A phenylalanine gives this site its character. It sits on a target helix, and in the starting model more of the binder gathers around it than around any other target residue. The target is a cell wall hydrolase from *Nitrosomonas*, and the binder is an 80-residue helical miniprotein. Every structure here was computed, and every verdict on binding was read from those models, not from an experiment.

Target sequence: MGFRSQILVTSLAAICVLNRTASALEVKATRQSAVLDCNVVRRDETICLACNIYFEARGESLRTQTKVARVTLERLDNPAYPRTLCGVVWQPHQFSWTRDGKTDKVYDGDAWARALFLAGTMISDHRFGNKYINSDKAMNGVLWCHSKKVKPKWSHKMRPHVTDGGHIFYRKR

Starting binder sequence: MSIEERLRREFRELMADEDDKQMVEVMIDYLVELFKAILGEVKGPISEEDEREAREFLESKGVPSPLANAMIRFLREAKR

The two are predicted to dock like this:
């Protein structure tokens, strides 16, 4: 599938206001602030990863956001987890933003653009063997993380493996 | 200097404020992948419609405007 095919799909999706795919585009009618409802777009792998970066780490540095997203990719590669990025991101009880009763709507257009670009970059590297942005071997097997602002019950029995910015990361020893 | 080498240099200049230079290089590699994909789809000189479609595609990937603008300029040069 070439570039023009991808551009045509994107353009046609914007033009196809009158059909079922137009329902997702109608949600994008709040585009004046680059608003997206992550709960409506749960089958686009890049958007699913970007939504997770946005809600888990949007105030963090690029490096910390990369590590947060890397946890999702490590789960994707682990047979105990769902086989799609969207399956991993929306897995029940894994990320509080998905089930905390708050809207999953994106209001910060700048933070969203950065999360989206980072997600695309990381998915590309993952597809081609984790040679670049995903090459940090300290993150191998890291399946859990949380903000320093919270103390999840599960973390009390684990030793921190990596701490970066406002997040703590864990793996099995 | 090839068009790709000049584009990479301009991306580095546009992202000079980023502290993590290794991350910058990986992001540049992704941007070059996007550039090559666009370049392969355009036959002949780049039209105004091609530019709009390329910009929409880049924006859908979250590419910041300064980087997208640079990429469009290099697409014009490559397809003269």

The phenylalanine is the target's Phe117. In the starting model, the binder's Met27, Tyr30 and Leu31 on helix 2 meet it, along with Val63 and Pro64 on a loop. Nearby, binder Val26 lies against the target's Thr121, Tyr132 and Ile133, and binder Glu33 hydrogen-bonds to the target's Ser124. Each variant below was built on the best design so far.

### Positions 27 and 41

This variant put histidine in place of Met27 and aspartate in place of Glu41, both on helix 2. Given these edits, it was expected to fall short of the best design so far in binding the target. Met27 had rested on the target's Leu62 and Phe117, and Glu41 on its Phe3. The model gave no reliable placement for the new side chains. Histidine is more polar than methionine, which probably suits a greasy patch less well, but the two edits were not separated. Neither was kept.

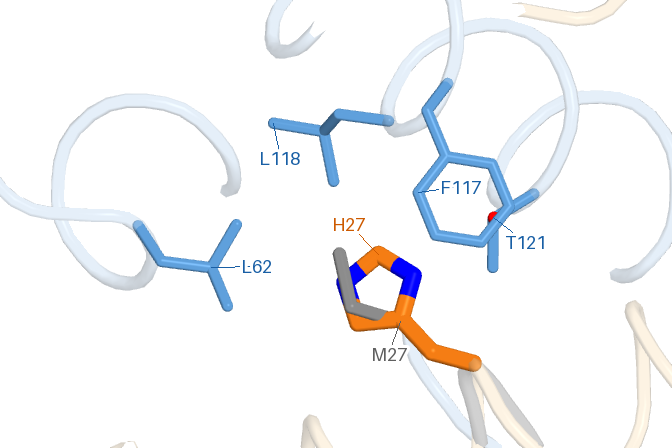
Histidine in place of Met27, laid onto the earlier design's pose, near target residues Leu62, Phe117, Leu118 and Thr121; the old side chain is gray, the new one orange and the target's residues blue. These views use one predicted model apiece and draw its polar contacts as dashes; some don't hold up in repeat predictions, and the text doesn't count them.

### Positions 20 and 27

Here valine stood in place of Asp20, on a loop, and glutamine in place of Met27. As a result of the two edits, affinity was predicted to decrease. Asp20 had no steady contact to lose, while Met27 again gave up a modelled place against target Leu62 and Phe117. Glutamine's polar amide is a likely poor match for those hydrophobic neighbors, though the pose was too uncertain to show it. The best design so far stayed as it was.

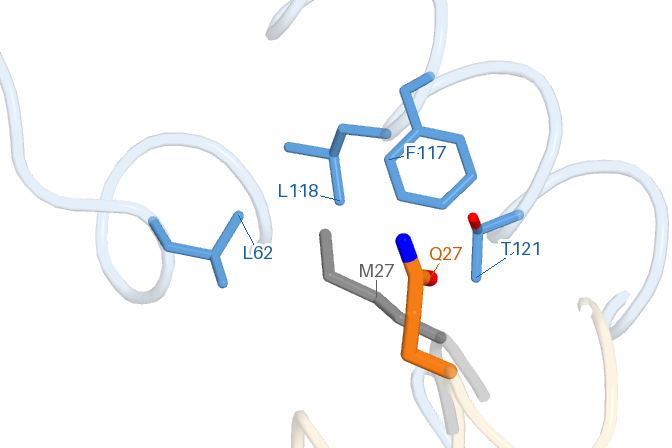
Glutamine in place of Met27, laid onto the earlier design's pose, near target residues Leu62, Phe117, Leu118 and Thr121.

### Positions 42 and 60

Threonine took the place of Val42, on a loop, and glycine the place of Ser60, near the end of helix 3. The variant's affinity for the target was estimated to be close to that of the best design so far. Val42 touched nothing steadily before or after, and position 60 only grazed the target's Leu116 in both models. The pose shifted, bringing binder Val26 to target Asp125 and Met27 to Thr121. With so little contact at either edited position, a small effect is unsurprising. The edits were not carried forward.

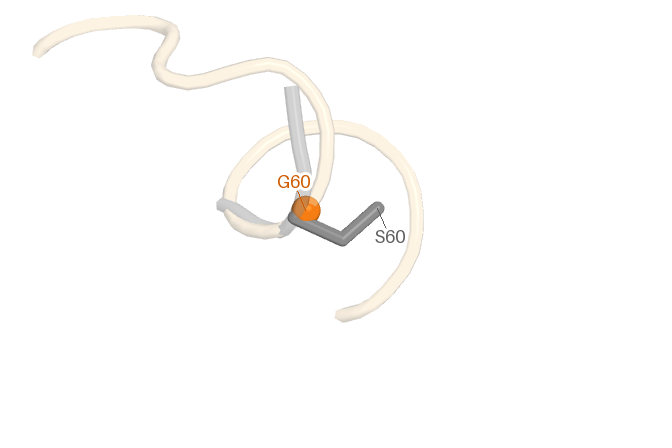
Glycine in place of Ser60, with the old binder laid onto the new pose; no target residue is close enough to be drawn.

### Positions 38 and 61

This variant carried lysine in place of Ile38 on helix 2 and glutamate in place of Lys61 on helix 3. Against the target, it was predicted to perform worse than the best design so far. Ile38 had lain against the target's Phe3, and Lys61 had only brushed Leu116 and Phe117. No dependable pose emerged. Trading a hydrophobic side chain for a charged one beside Phe3 may have hurt, but the charge reversal at 61 came with it. Both edits were dropped.

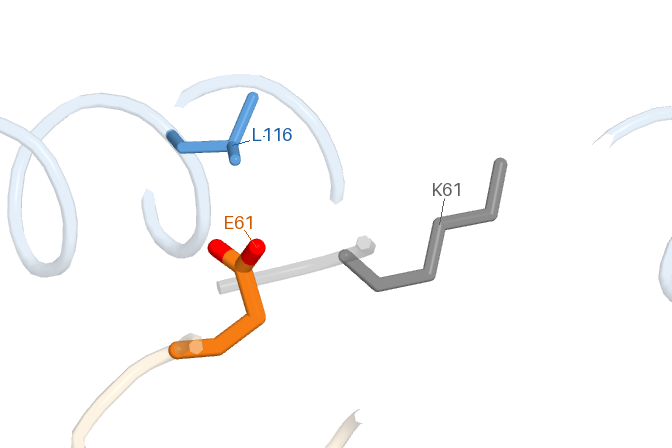
Glutamate in place of Lys61, laid onto the earlier design's pose, near target residue Leu116.

### Position 30

Phenylalanine in place of Tyr30, on helix 2, was the only edit. It was predicted to be neutral for binding. Tyr30 had covered the target's Phe117, Gly120, Thr121 and Ser124; in the shifted pose, Phe30 kept only Thr121 and Ser124. Binder Glu33 lost its hydrogen bond to Ser124, while Glu18 and Asp20 formed salt bridges with target Arg114 and Arg63. These gains and losses may roughly cancel. The best design so far kept its tyrosine.

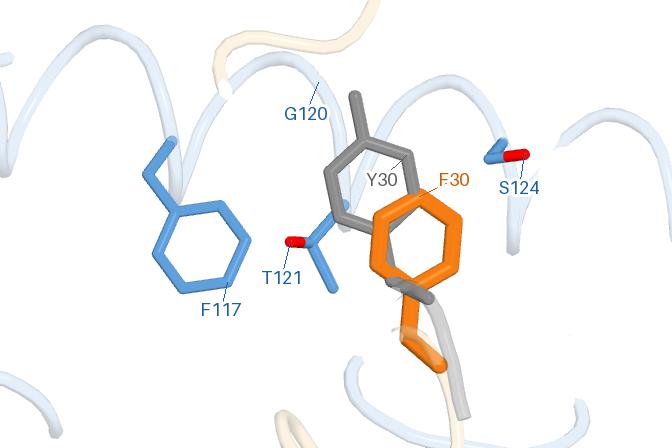
Phenylalanine in place of Tyr30, near target residues Phe117, Gly120, Thr121 and Ser124.

### Positions 26 and 30

This variant combined alanine in place of Val26 with phenylalanine in place of Tyr30. What the pair produced, where the target is concerned, was much tighter predicted binding. Ala26 kept Tyr132 and Ile133 but let go of Thr121, and Phe30 held all of tyrosine's former contacts. Binder Gln22 and Glu25 now reached target Tyr132, and Gln22 hydrogen-bonded to Ser135. Phenylalanine alone had made little difference, so the smaller alanine probably mattered, perhaps by allowing a closer fit. Both edits became part of the best design so far.

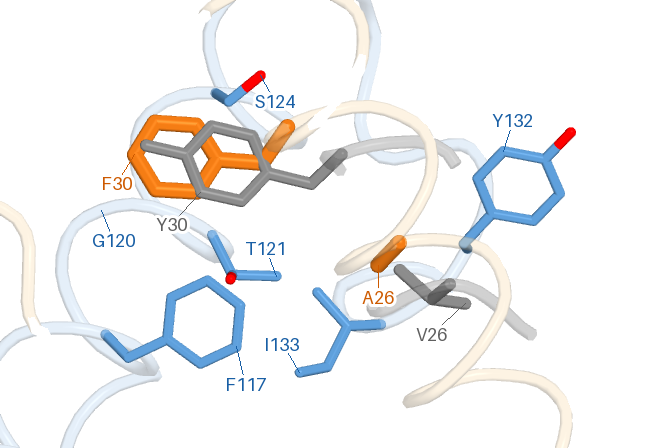
Phenylalanine in place of Tyr30 and alanine in place of Val26, near target residues Phe117, Gly120, Thr121, Ser124, Tyr132 and Ile133.

### Positions 30 and 53

Lysine replaced Phe30, and aspartate replaced Glu53 on helix 3. Given these edits, the variant was expected to fall far short of the best design so far in binding the target. Lys30 kept Phe117 but lost Gly120, Thr121 and Ser124. Binder Glu33 also lost its hydrogen bond to Ser124 and its salt bridge with Arg127. A charged chain is a likely poor substitute for an aromatic ring here; Glu53 had only grazed the target. Phe30 and Glu53 stayed.

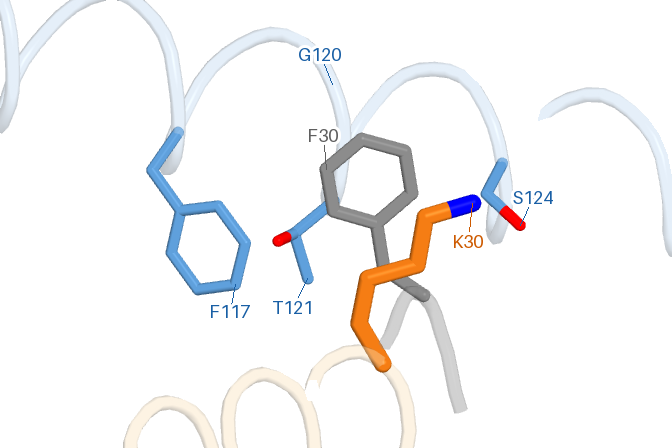
Lysine in place of Phe30, near target residues Phe117, Gly120, Thr121 and Ser124.

### Positions 26 and 63

Isoleucine went in place of Ala26, and serine in place of Val63 on the loop. As a result, affinity was predicted to decrease sharply. Ala26 had sat against the target's Tyr132 and Ile133, and Val63 against Phe117; neither replacement could be placed reliably. Isoleucine's bulk may crowd position 26, while serine offers less hydrophobic surface to Phe117. The model cannot divide the blame, and neither edit was kept.

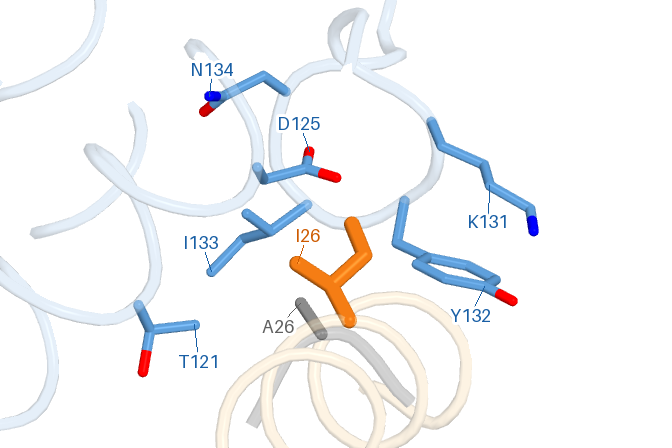
Isoleucine in place of Ala26, laid onto the earlier design's pose, near target residues Thr121, Asp125, Lys131, Tyr132, Ile133 and Asn134.

### Positions 53 and 61

This variant had lysine in place of Glu53 and histidine in place of Lys61, both on helix 3. Its affinity for the target was estimated to be far lower than that of the best design so far. His61 actually gained a hydrogen bond to target Ser124, and binder Glu18 a salt bridge with Arg114. But the pose shifted, and binder Gln22 and Glu25 left Tyr132. Losing that region probably outweighed the new polar contacts. The edits were set aside.

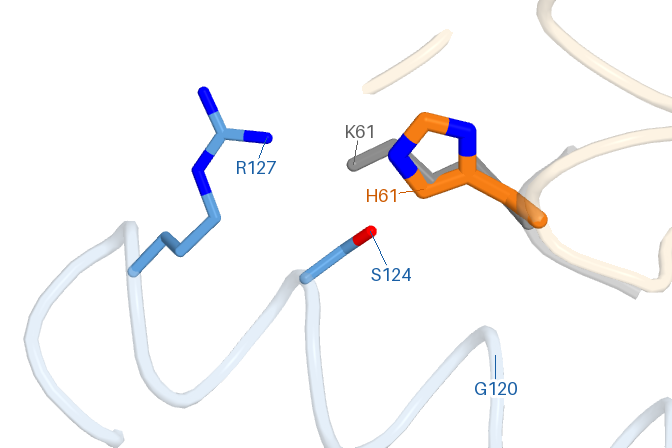
Histidine in place of Lys61, with the old binder laid onto the new pose, near target residues Gly120, Ser124 and Arg127.

### Positions 50 and 60

Isoleucine took the place of Asp50, and glutamate that of Ser60, both on helix 3. Against the target, the variant was predicted to perform far worse than the best design so far. Both positions made only glancing contact before and after: 50 near the target's Phe3, 60 near Leu116. The pose shifted, and binder Glu25 lost Tyr132 while Ile38 lost Phe3. A charge beside Leu116 may be unwelcome, but the contacts do not settle which edit did the harm. Neither was retained.

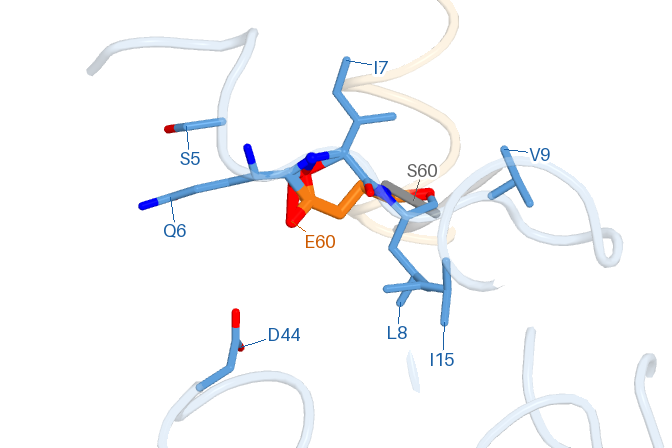
Glutamate in place of Ser60, near target residues Ser5, Gln6, Ile7, Leu8, Val9, Ile15 and Asp44.

### Positions 27 and 62

Leucine stood in place of Met27, and isoleucine in place of Gly62 on the loop. The pair was predicted to be strongly unfavorable for binding. Leu27 kept Phe117 and Thr121 and even added Leu62 and Ile133. Elsewhere, though, binder Gln22 and Glu25 came away from Tyr132. More hydrophobic contact at 27 evidently did not make up for the shifted pose, which either edit could have caused. The best design so far was unchanged.

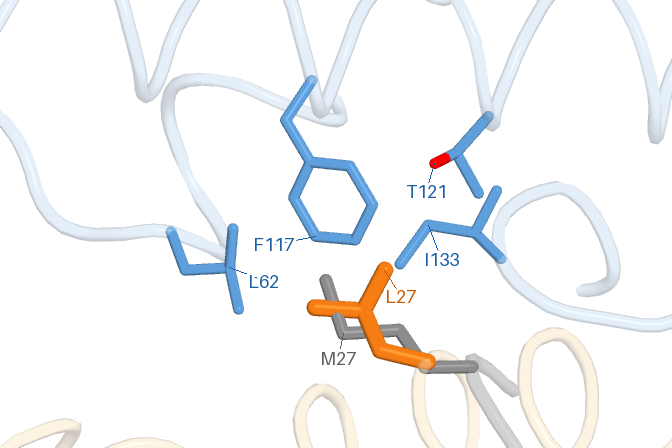
Leucine in place of Met27, near target residues Leu62, Phe117, Thr121 and Ile133.

### Positions 25 and 56

Here leucine replaced Glu25 on helix 2, and lysine replaced Glu56 on helix 3. What the two edits produced, where the target is concerned, was much weaker predicted binding. Glu25 had rested against the target's Tyr132, whereas Glu56 had no steady contact. With no trustworthy pose, the cause stays open, though losing the glutamate beside Tyr132 is a plausible part of it. Both glutamates remained.

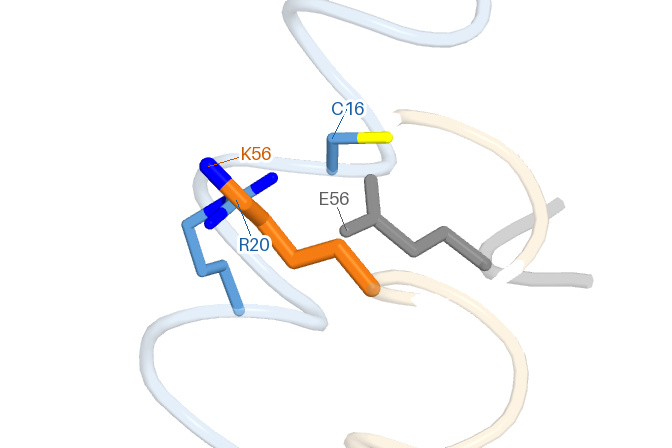
Lysine in place of Glu56, laid onto the earlier design's pose, near target residues Cys16 and Arg20.

### Position 22

Asparagine in place of Gln22, on helix 2, was the sole edit. Given this edit, the variant was expected to surpass the best design so far in binding the target. Asn22 stayed against Tyr132, but the hydrogen bond to the target's Ser135 was gone, and binder Ala26 no longer touched Tyr132. Those contacts do not explain the gain. Asparagine is shorter and keeps the amide, which may suit the spot. It was carried forward.

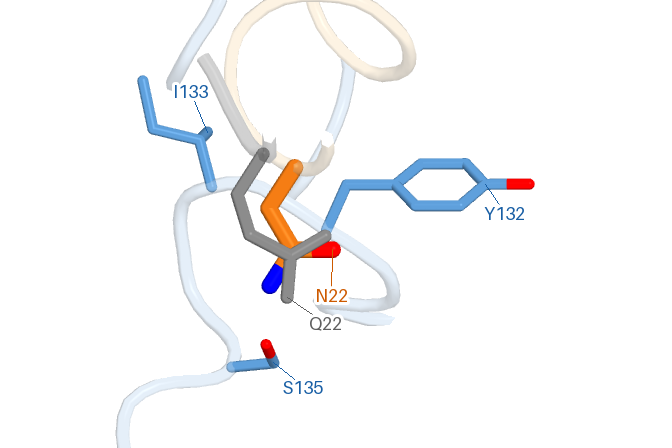
Asparagine in place of Gln22, near target residues Tyr132, Ile133 and Ser135.

### Positions 27 and 63

Histidine was placed at Met27 and alanine at Val63. As a result of these edits, affinity was predicted to decrease greatly. Both original side chains had lain against the target's Phe117, and Met27 also against Thr121. The new ones had no reliable pose. Less hydrophobic cover for Phe117 is the likely problem, though the share of each edit is unknown. Met27 and Val63 stayed.

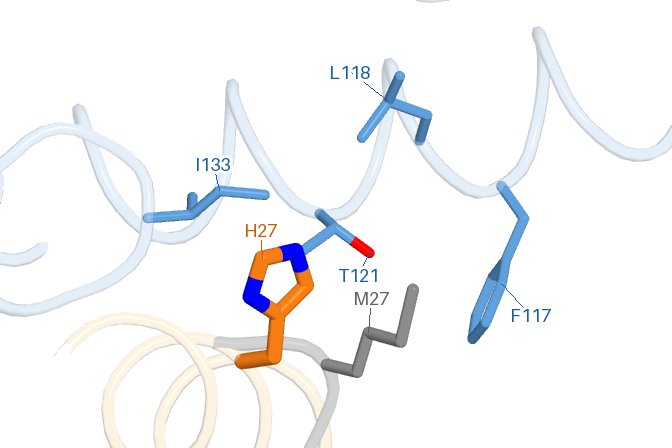
Histidine in place of Met27, laid onto the earlier design's pose, near target residues Phe117, Leu118, Thr121 and Ile133.

### Positions 30 and 60

This variant restored tyrosine in place of Phe30 and put isoleucine in place of Ser60. Its affinity for the target was estimated to be higher than that of the best design so far. Tyr30 covered the same target residues as Phe30 had: Phe117, Gly120, Thr121 and Ser124. Ile60 still only grazed Leu116, where a hydrophobic side chain is at least a reasonable neighbor. The pose shifted, and the contacts do not show which edit helped. Both were carried forward.

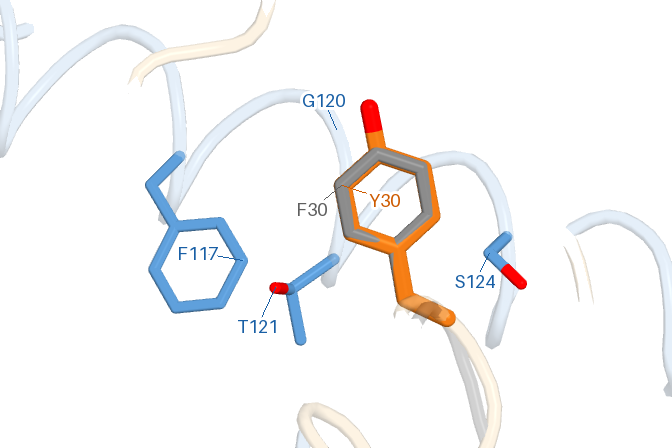
Tyrosine in place of Phe30, with the old binder laid onto the new pose, near target residues Phe117, Gly120, Thr121 and Ser124.

### Positions 27 and 62, again

Isoleucine replaced Met27, and arginine replaced Gly62. Against the target, the variant was predicted to perform far worse than the best design so far. Ile27 kept Phe117 and gained Leu62 and Ile133, and Arg62 lay against Leu116. Yet the pose shifted: binder Asn22 and Glu25 lost Tyr132, and Tyr30 lost Phe117. Those losses probably outweighed the gains. Neither edit was kept.

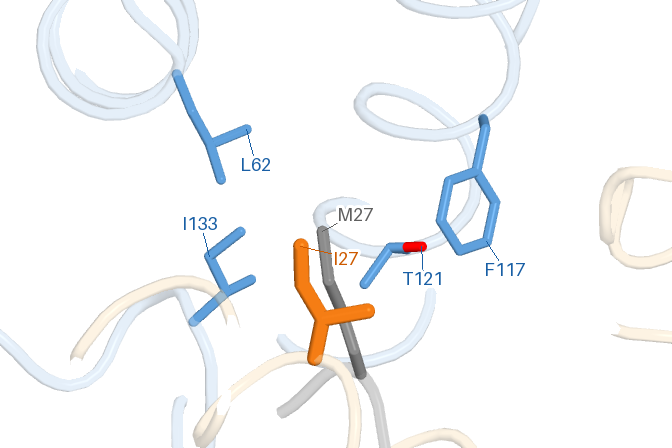
Isoleucine in place of Met27, near target residues Leu62, Phe117, Thr121 and Ile133.

### Position 33

Histidine in place of Glu33, on helix 2, was the only edit. It was predicted to be neutral for binding. Glu33 had hydrogen-bonded to the target's Ser124 and formed a salt bridge with Arg127; His33 instead lay against Phe128 in a shifted pose. An aromatic contact may have made up for the lost polar ones. The glutamate stayed.

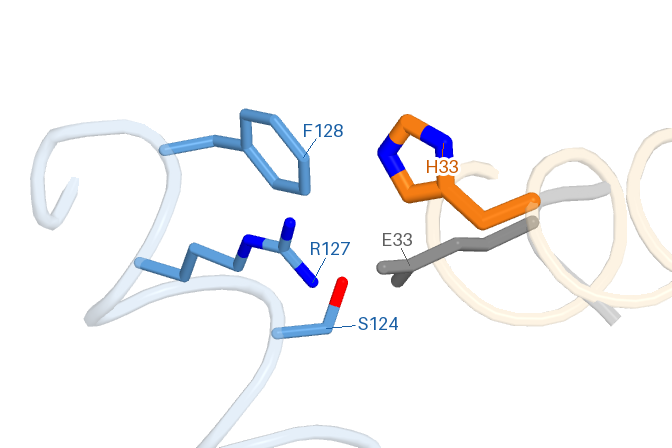
Histidine in place of Glu33, near target residues Ser124, Arg127 and Phe128.

### The design that came out ahead

The overall best is the variant that restored Tyr30 and introduced Ile60. Compared with the start, it has asparagine at 22, alanine at 26 and isoleucine at 60. Its predicted binding is far better than the starting design's, and its interface is modelled with confidence.

Final binder sequence: MSIEERLRREFRELMADEDDKNMVEAMIDYLVELFKAILGEVKGPISEEDEREAREFLEIKGVPSPLANAMIRFLREAKR

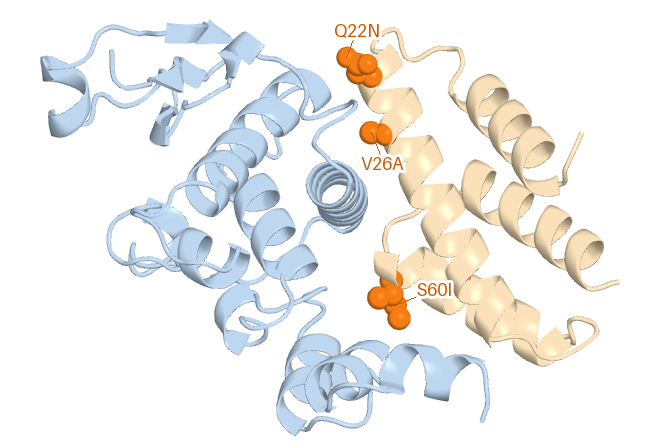
The whole final complex, with the target in pale blue, the binder in pale orange and the side chains that differ from the start as orange spheres.

### What this target wants from a binder

The predictions favor a hydrophobic cradle for the target's Phe117, built from the binder's Met27, Tyr30, Leu31, Val63, Pro64 and Leu67. Position 27 seems to want methionine itself: histidine, glutamine, leucine and isoleucine all did worse, though always alongside another edit. At 30, an aromatic ring is favored. Tyrosine and phenylalanine looked similar, while lysine came with a large loss.

At the target's Tyr132 and Ile133, the predictions favor a small alanine at 26, flanked by asparagine at 22 and glutamate at 25. Several much weaker variants lost the contact between Glu25 and Tyr132, so it is worth protecting. Glu33 can pair with Ser124 and Arg127, but histidine there fared about as well.

At the rim, position 60 tolerated glycine, and isoleucine arrived with an improvement; glutamate came with a large loss, its partner edit not ruled out. Best avoided are polar replacements at 27, bulk at 26, and trimming Val63, with the caution that these were tested in pairs. New salt bridges to the target's Arg114 never accompanied a gain, so an added contact is a poor trade if it shifts the binder off Tyr132.